Student: How does a nanobody grip a largely helical site where charged side chains, many of them arginines, lie among tyrosines and alanines? The target is a bacterial DUF2892 domain-containing protein: MNSPNRADATISAADRVRRSTPSHSNVEIDRQTDRNIRRYIGASREAILARIHQLDKEWDIERVIEVNASSLALTGLVLGLTVDKRWFALSGTVLSFLLQHGLQGWCPPVPILRRLGFRTRREIDREKYALKAYLT

The starting nanobody, numbered sequentially rather than by an antibody scheme, is: QVQLVESGGGLVQPGGSLRLSCAASGFTVSKHDMTWVRQAPGKGPEWIAVIMKNGEIYRTDSTKGRFTISRDNAKNTLYLQMTSLKPEDTALYYCAKLFEDDPYPNYRGPGTQVTVSS

Co-folded model of the target and the binder:
């Protein structure tokens, strides 16, 4: 958990996810990001630009949470109206997690997603801007 | 018209500190993403840090937090504060202006030499 990037005095919403993530997961994500950057030392301009475009398309953890939460909430609503009222509990639970995430930057799925390697937009952008520095 | 001039390099003993300056002219530093890169003899360039136009900072882990990028918008100058210098930090350090739109290569200065030797 001793990444130099944590020394920034400004805290964004993406930093709240990092602050609430176990340090082990943050360290592994940072190590993988550094490995990704090192693979492009000496790479062609075209290869670097292709990676940057891939990074621009990568879903950050916020987008993953938003899409999955919305899909599940809608599923619970539809099934609660058409099959069994107990499905409204799915919508209520998912929306409660989403609200918690909005307020605190954390909800119960976050540790699982971080362990799977989902990155914040700030973490993805760190890789992107390191690669841009190699475009000489 | 666009010009970047680095200064502040030199010979320093291990454990010492230096502050590198990058004076910019022809553009406004605060309106662009600015970066420091170093290149040791016989090695490829190594990215050090970037300060974004919005003030966000990203740094390489390889320096273990010993290097801090900053800018002074009033002086139109980018800085790199280096502490606890080691012989492996010996390199040519240069600043660069990053382009958002990719038909152009990054504009870089000529660099300032930092030599860490006992």

Tutor: It has to cover nonpolar surface while leaving charged groups access to water or a partner. Every structure and binding outcome here is computed, not measured.

Student: What does aspartate in place of Phe99, in the binder's CDR3, do?

Tutor: It is predicted to diminish binding. Phe99 makes a backbone hydrogen bond to target Lys132, whereas the variant cannot be placed reliably. Aspartate has the same backbone, so the ring may help shape the loop.

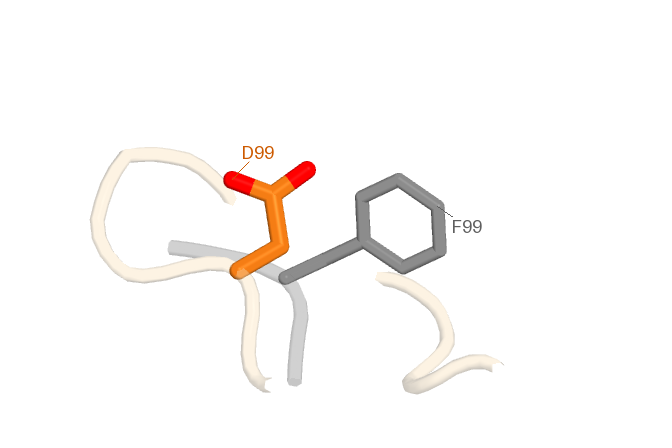
Aspartate in place of Phe99, with the old side chain gray and the new orange; target residues, blue in close-ups, are too distant to appear. Dashes in these pictures mark polar contacts in a single prediction; the text counts only contacts that most of the models share.

Student: And lysine in place of Asp33, in CDR1?

Tutor: Predicted affinity falls sharply. Asp33 only grazes target Tyr129, and lysine leaves the binding mode uncertain. A positive charge near target Lys132 may be unwelcome.

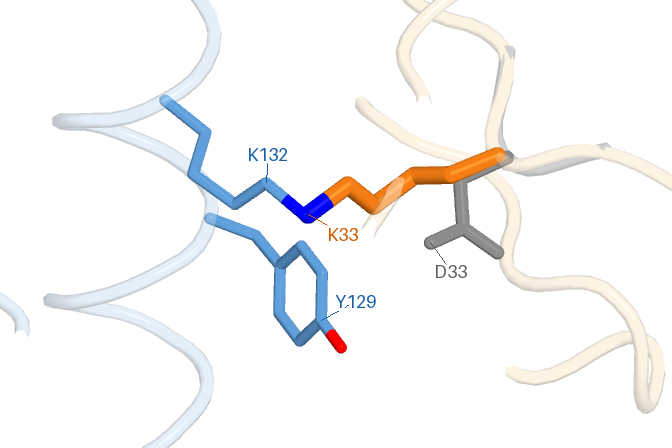
Lysine in place of Asp33, overlaid on the earlier pose, with target Tyr129 and Lys132.

Student: What about tyrosine in place of Asn106, in CDR3?

Tutor: It is computed to be strongly unfavorable. Asn106 hydrogen-bonds to the backbone of target Lys132 and Leu135, and no dependable complex emerges with tyrosine. The ring may be too bulky here. The starting design remains the incumbent, the best so far.

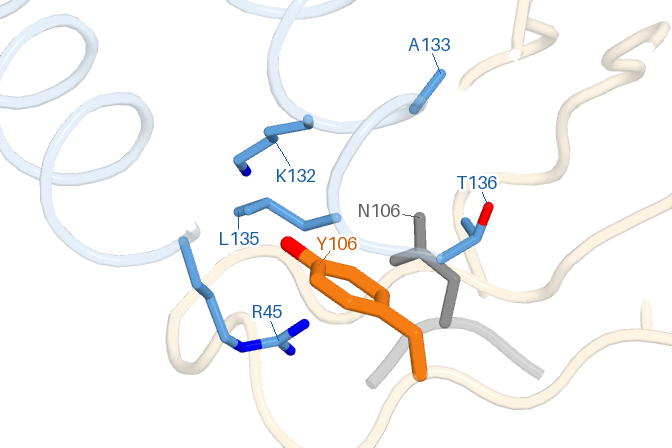
Tyrosine in place of Asn106, with target Lys132, Leu135 and Thr136.

Student: How does glutamate in place of Tyr104, also in CDR3, fare?

Tutor: Predicted affinity rises, and this variant becomes the incumbent. Either residue only brushes target Arg45, but the binder shifts, and its framework Trp47 gains packing against target Ile37. Negative charge may suit the arginine's neighborhood, though no salt bridge appears.

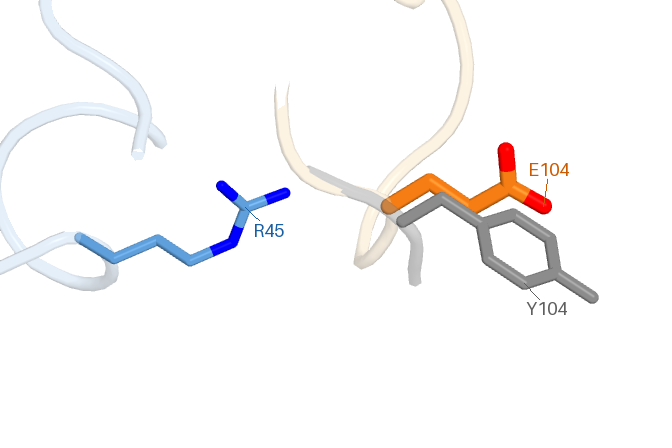
Glutamate in place of Tyr104, with target Arg45.

Student: With Glu104 carried forward, what about leucine in place of Val50, in CDR2?

Tutor: That is expected to reduce affinity greatly. Both side chains rest against target Tyr129, and binder Trp47 even gains contact with target Ala133, so the contacts don't explain the loss. Perhaps the longer leucine fits awkwardly against the ring.

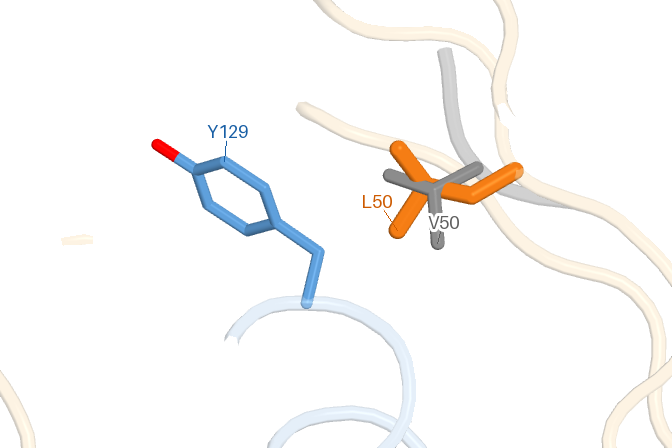
Leucine in place of Val50, with target Tyr129.

Student: And lysine in place of Tyr58, in the same loop?

Tutor: It is predicted to diminish binding severely. Tyr58 lies against target Arg122, Asp125, Arg126 and Tyr129, while the lysine variant has no trustworthy placement. Trading a broad ring for a flexible cation probably sacrifices packing and repels the arginines.

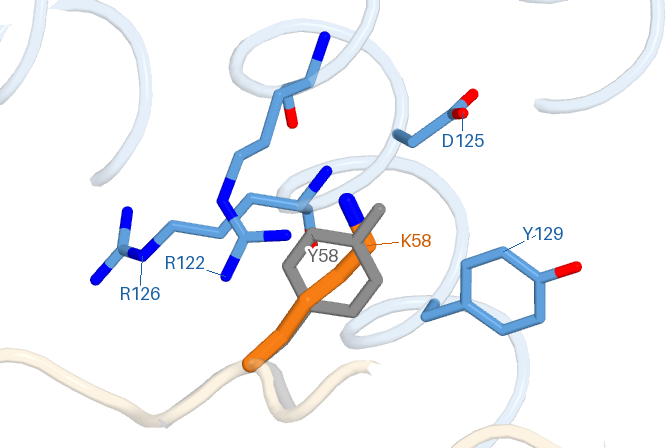
Lysine in place of Tyr58, overlaid on the earlier pose, with target Arg122, Asp125, Arg126 and Tyr129.

Student: What comes of valine in place of Met52, also in CDR2?

Tutor: This mutation is predicted to boost binding and joins Glu104 in the incumbent. Valine keeps methionine's contact with target Tyr129, although binder Asn106 loses its hydrogen bond to target Leu135. The contacts offer no clear cause, but a shorter, stiffer side chain may give up less freedom on binding.

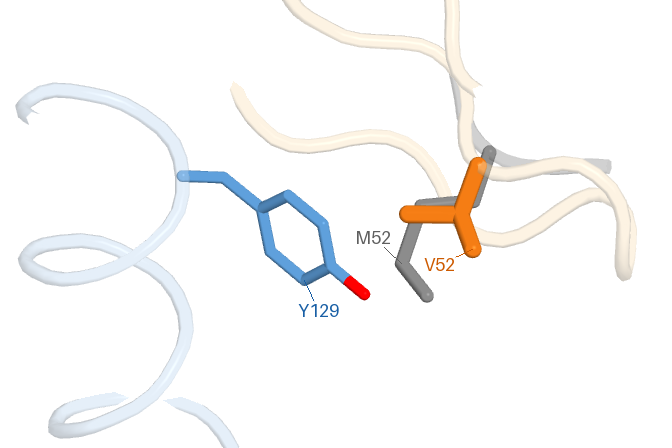
Valine in place of Met52, with target Tyr129.

Student: What about glycine in place of Asp101, in CDR3?

Tutor: Predicted affinity is essentially unchanged, so Asp101 stays. Neither residue keeps a lasting contact with the target, which suggests this charge contributes little.

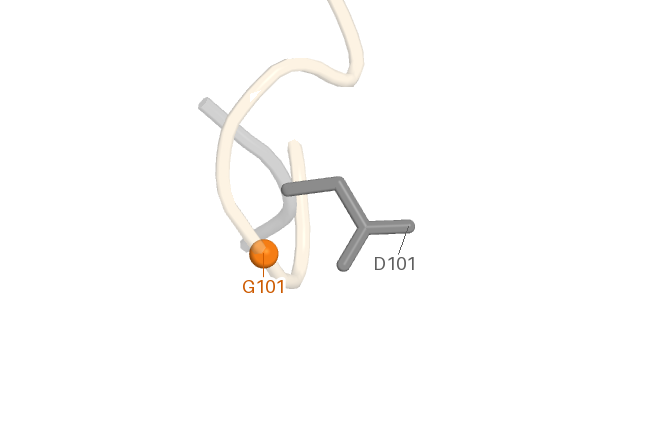
Glycine in place of Asp101, with no target residue near enough to draw.

Student: And next door, isoleucine in place of Asp102?

Tutor: It is computed to be neutral. Aspartate skims target Arg45, and isoleucine finds no steady partner. Elsewhere, binder Asp61 gains a salt bridge with target Arg126, binder Pro103 gains a backbone hydrogen bond to Arg45, and binder Asn106 regains its bond to target Leu135. Even so, the incumbent stands.

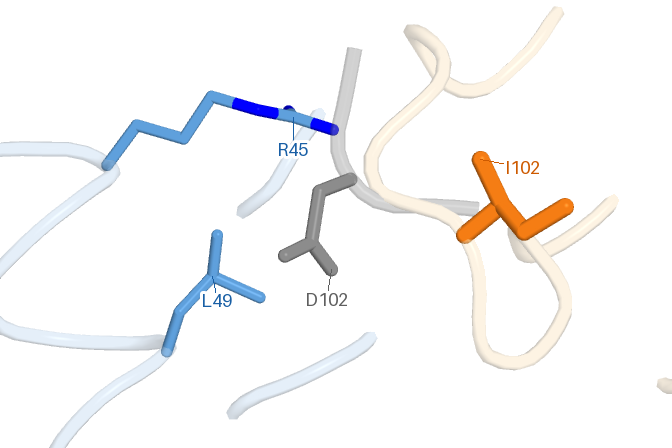
Isoleucine in place of Asp102, with target Arg45 and Leu49.

Student: How about glutamate in place of Asp102?

Tutor: Predicted binding stays level, and Asp102 is retained. Glutamate makes a backbone hydrogen bond to target Arg45, lies against target Leu49 and hydrogen-bonds to target His53. Binder Pro105 also meets target Thr136, and binder Asn106 recovers its bond to target Leu135. The cost of ordering the loop and displacing water may cancel these gains.

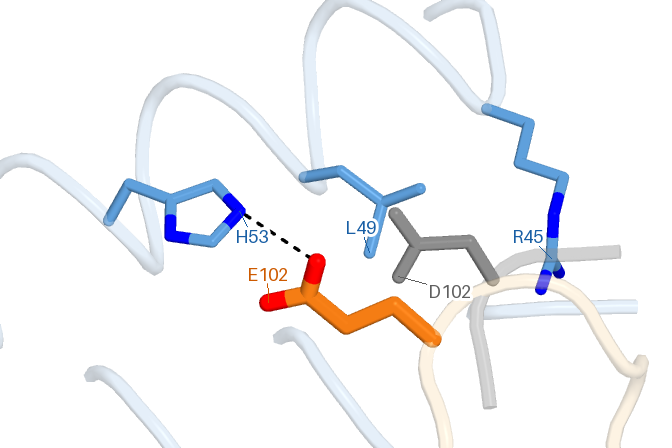
Glutamate in place of Asp102, with target Arg45, Leu49 and His53.

Student: Back in CDR2, what does tryptophan in place of Tyr58 do?

Tutor: Predicted affinity falls steeply. Tryptophan touches the same target residues as tyrosine, but backbone hydrogen bonds disappear between binder Ile57 and target Arg122, and between binder Arg59 and target Arg126. The larger ring plausibly pries the neighboring backbone away from the helix.

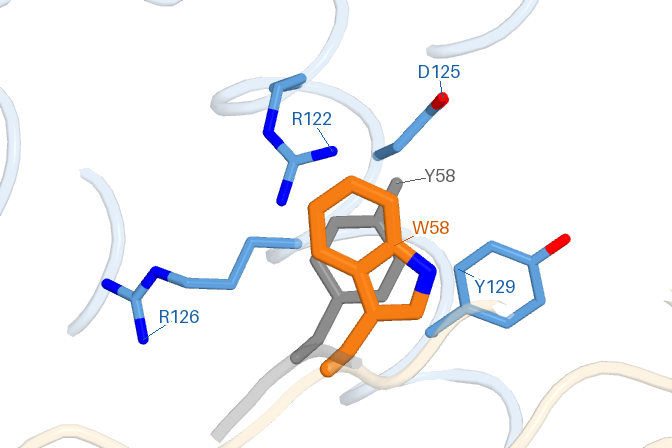
Tryptophan in place of Tyr58, with target Arg122, Asp125, Arg126 and Tyr129.

Student: And tyrosine in place of Pro105, in CDR3?

Tutor: It is expected to leave affinity about the same and is not kept. Proline lightly touches target Arg45, while tyrosine makes no consistent contact. Binder Ala96 and Phe99 gain packing with target Thr136 and Lys132, respectively, and binder Pro103 forms a backbone hydrogen bond to Arg45. Binder Trp47 loses its backbone hydrogen bond to target Tyr134, perhaps offsetting those additions.

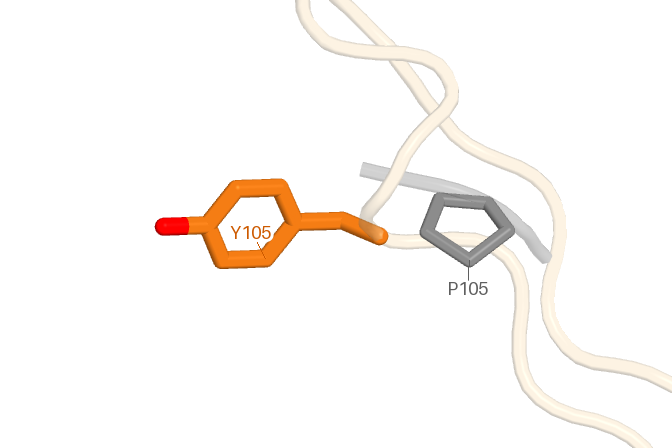
Tyrosine in place of Pro105, with the old binder overlaid on the new pose and no target residue within drawing range.

Student: What about glutamine in place of Asn106?

Tutor: Predicted affinity hardly moves. In the incumbent, Asn106 hydrogen-bonds to the backbone of target Lys132 and nestles against target Leu135 and Thr136. The longer amide merely brushes target Arg45, Leu135 and Thr136, while binder Ala96 picks up packing with Thr136.

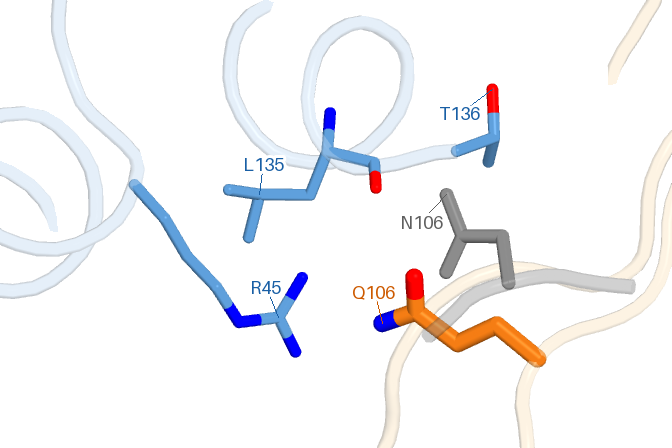
Glutamine in place of Asn106, with the old binder overlaid on the new pose, beside target Arg45, Leu135 and Thr136.

Student: And proline in place of Asn106?

Tutor: That too is computed to be neutral. Proline cannot donate the hydrogen bond to target Lys132, but it sits against target Thr136, as binder Ala96 now does. The bond appears dispensable in this background.

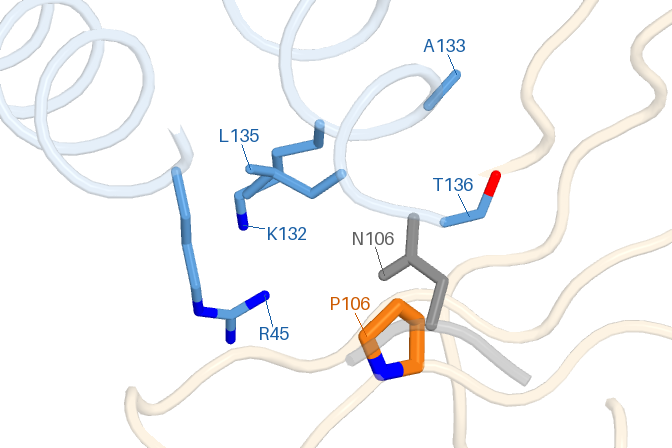
Proline in place of Asn106, with target Lys132, Leu135 and Thr136.

Student: What happens with valine in place of Tyr58?

Tutor: It is expected to reduce affinity drastically. Of tyrosine's target partners, valine keeps only Tyr129, and the binder shifts. Its Thr35 loses target Ala133, and its Trp47 loses packing and backbone hydrogen bonding with target Tyr134. A new hydrogen bond from binder Tyr94 to target Thr136 and packing of binder Phe99 against target Lys132 do not compensate. Valine seems too small to span this stretch of helix.

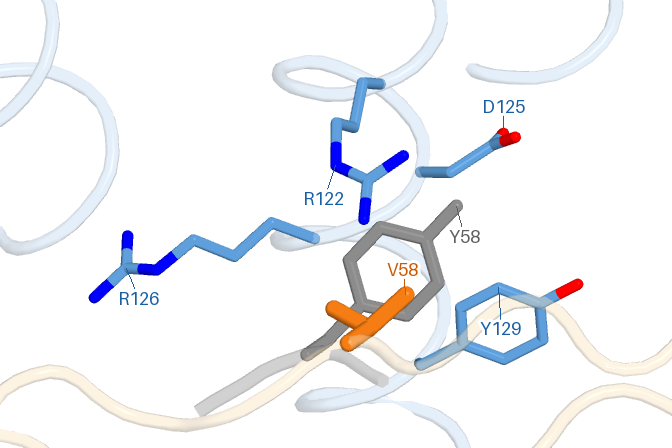
Valine in place of Tyr58, with target Arg122, Asp125, Arg126 and Tyr129.

Student: And valine in place of Asn106?

Tutor: Predicted binding is much the same, so Asn106 stays. Valine gives up the hydrogen bond to target Lys132 but still meets target Thr136, joined by binder Ala96. Modest size may matter more here than polarity, although the tyrosine variant comes from a different background, the starting design.

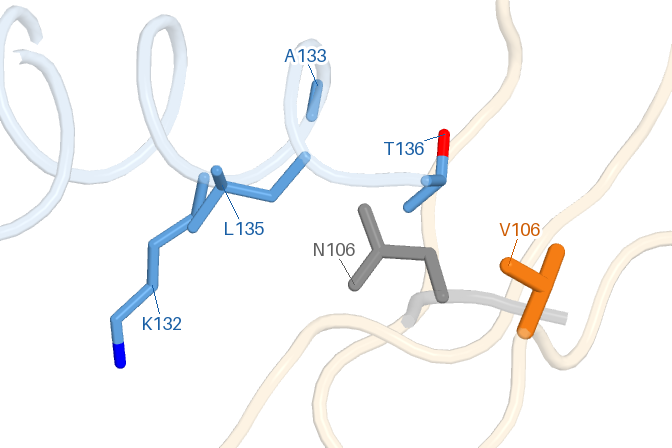
Valine in place of Asn106, with target Lys132, Leu135 and Thr136.

Student: Which design is best overall?

Tutor: The incumbent, with glutamate in place of Tyr104 and valine in place of Met52. Together they are expected to enhance affinity greatly over the start, and the interface is modelled with confidence: QVQLVESGGGLVQPGGSLRLSCAASGFTVSKHDMTWVRQAPGKGPEWIAVIVKNGEIYRTDSTKGRFTISRDNAKNTLYLQMTSLKPEDTALYYCAKLFEDDPEPNYRGPGTQVTVSS

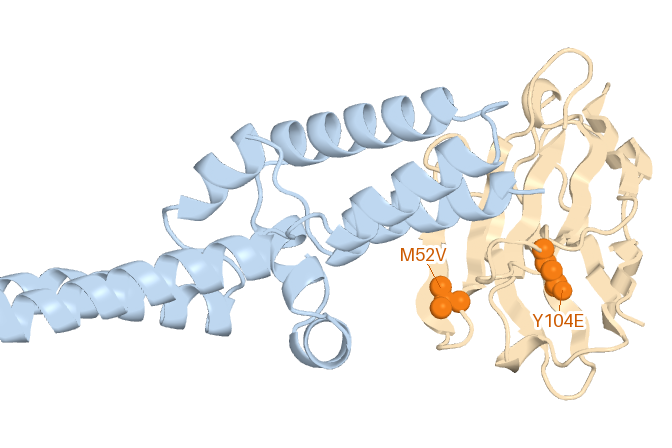
The final complex, target pale blue and binder pale orange, with the binder's Val52 and Glu104 side chains as orange spheres.

Student: So what does this target want from a binder?

Tutor: The predictions favor a close fit along the helix running from target Arg122 to Leu135. In CDR2, that means tyrosine at 58, flanked by the backbone hydrogen bonds of Ile57 and Arg59, and compact valines at 50 and 52 against target Tyr129. The framework's aromatic Trp47 covers target Ile37, Arg126, Ala130 and Tyr134, and binder Thr35, Pro45 and Leu98 add packing, though no variant tests these positions.

In CDR3, the predictions prefer glutamate to tyrosine at 104, accept several modest side chains at 106, and tolerate the mutations tried at 101, 102 and 105, where added contacts bring no clear benefit. They favor avoiding lysine at 33, leucine at 50, aspartate at 99, tyrosine at 106, and lysine, tryptophan or valine at 58.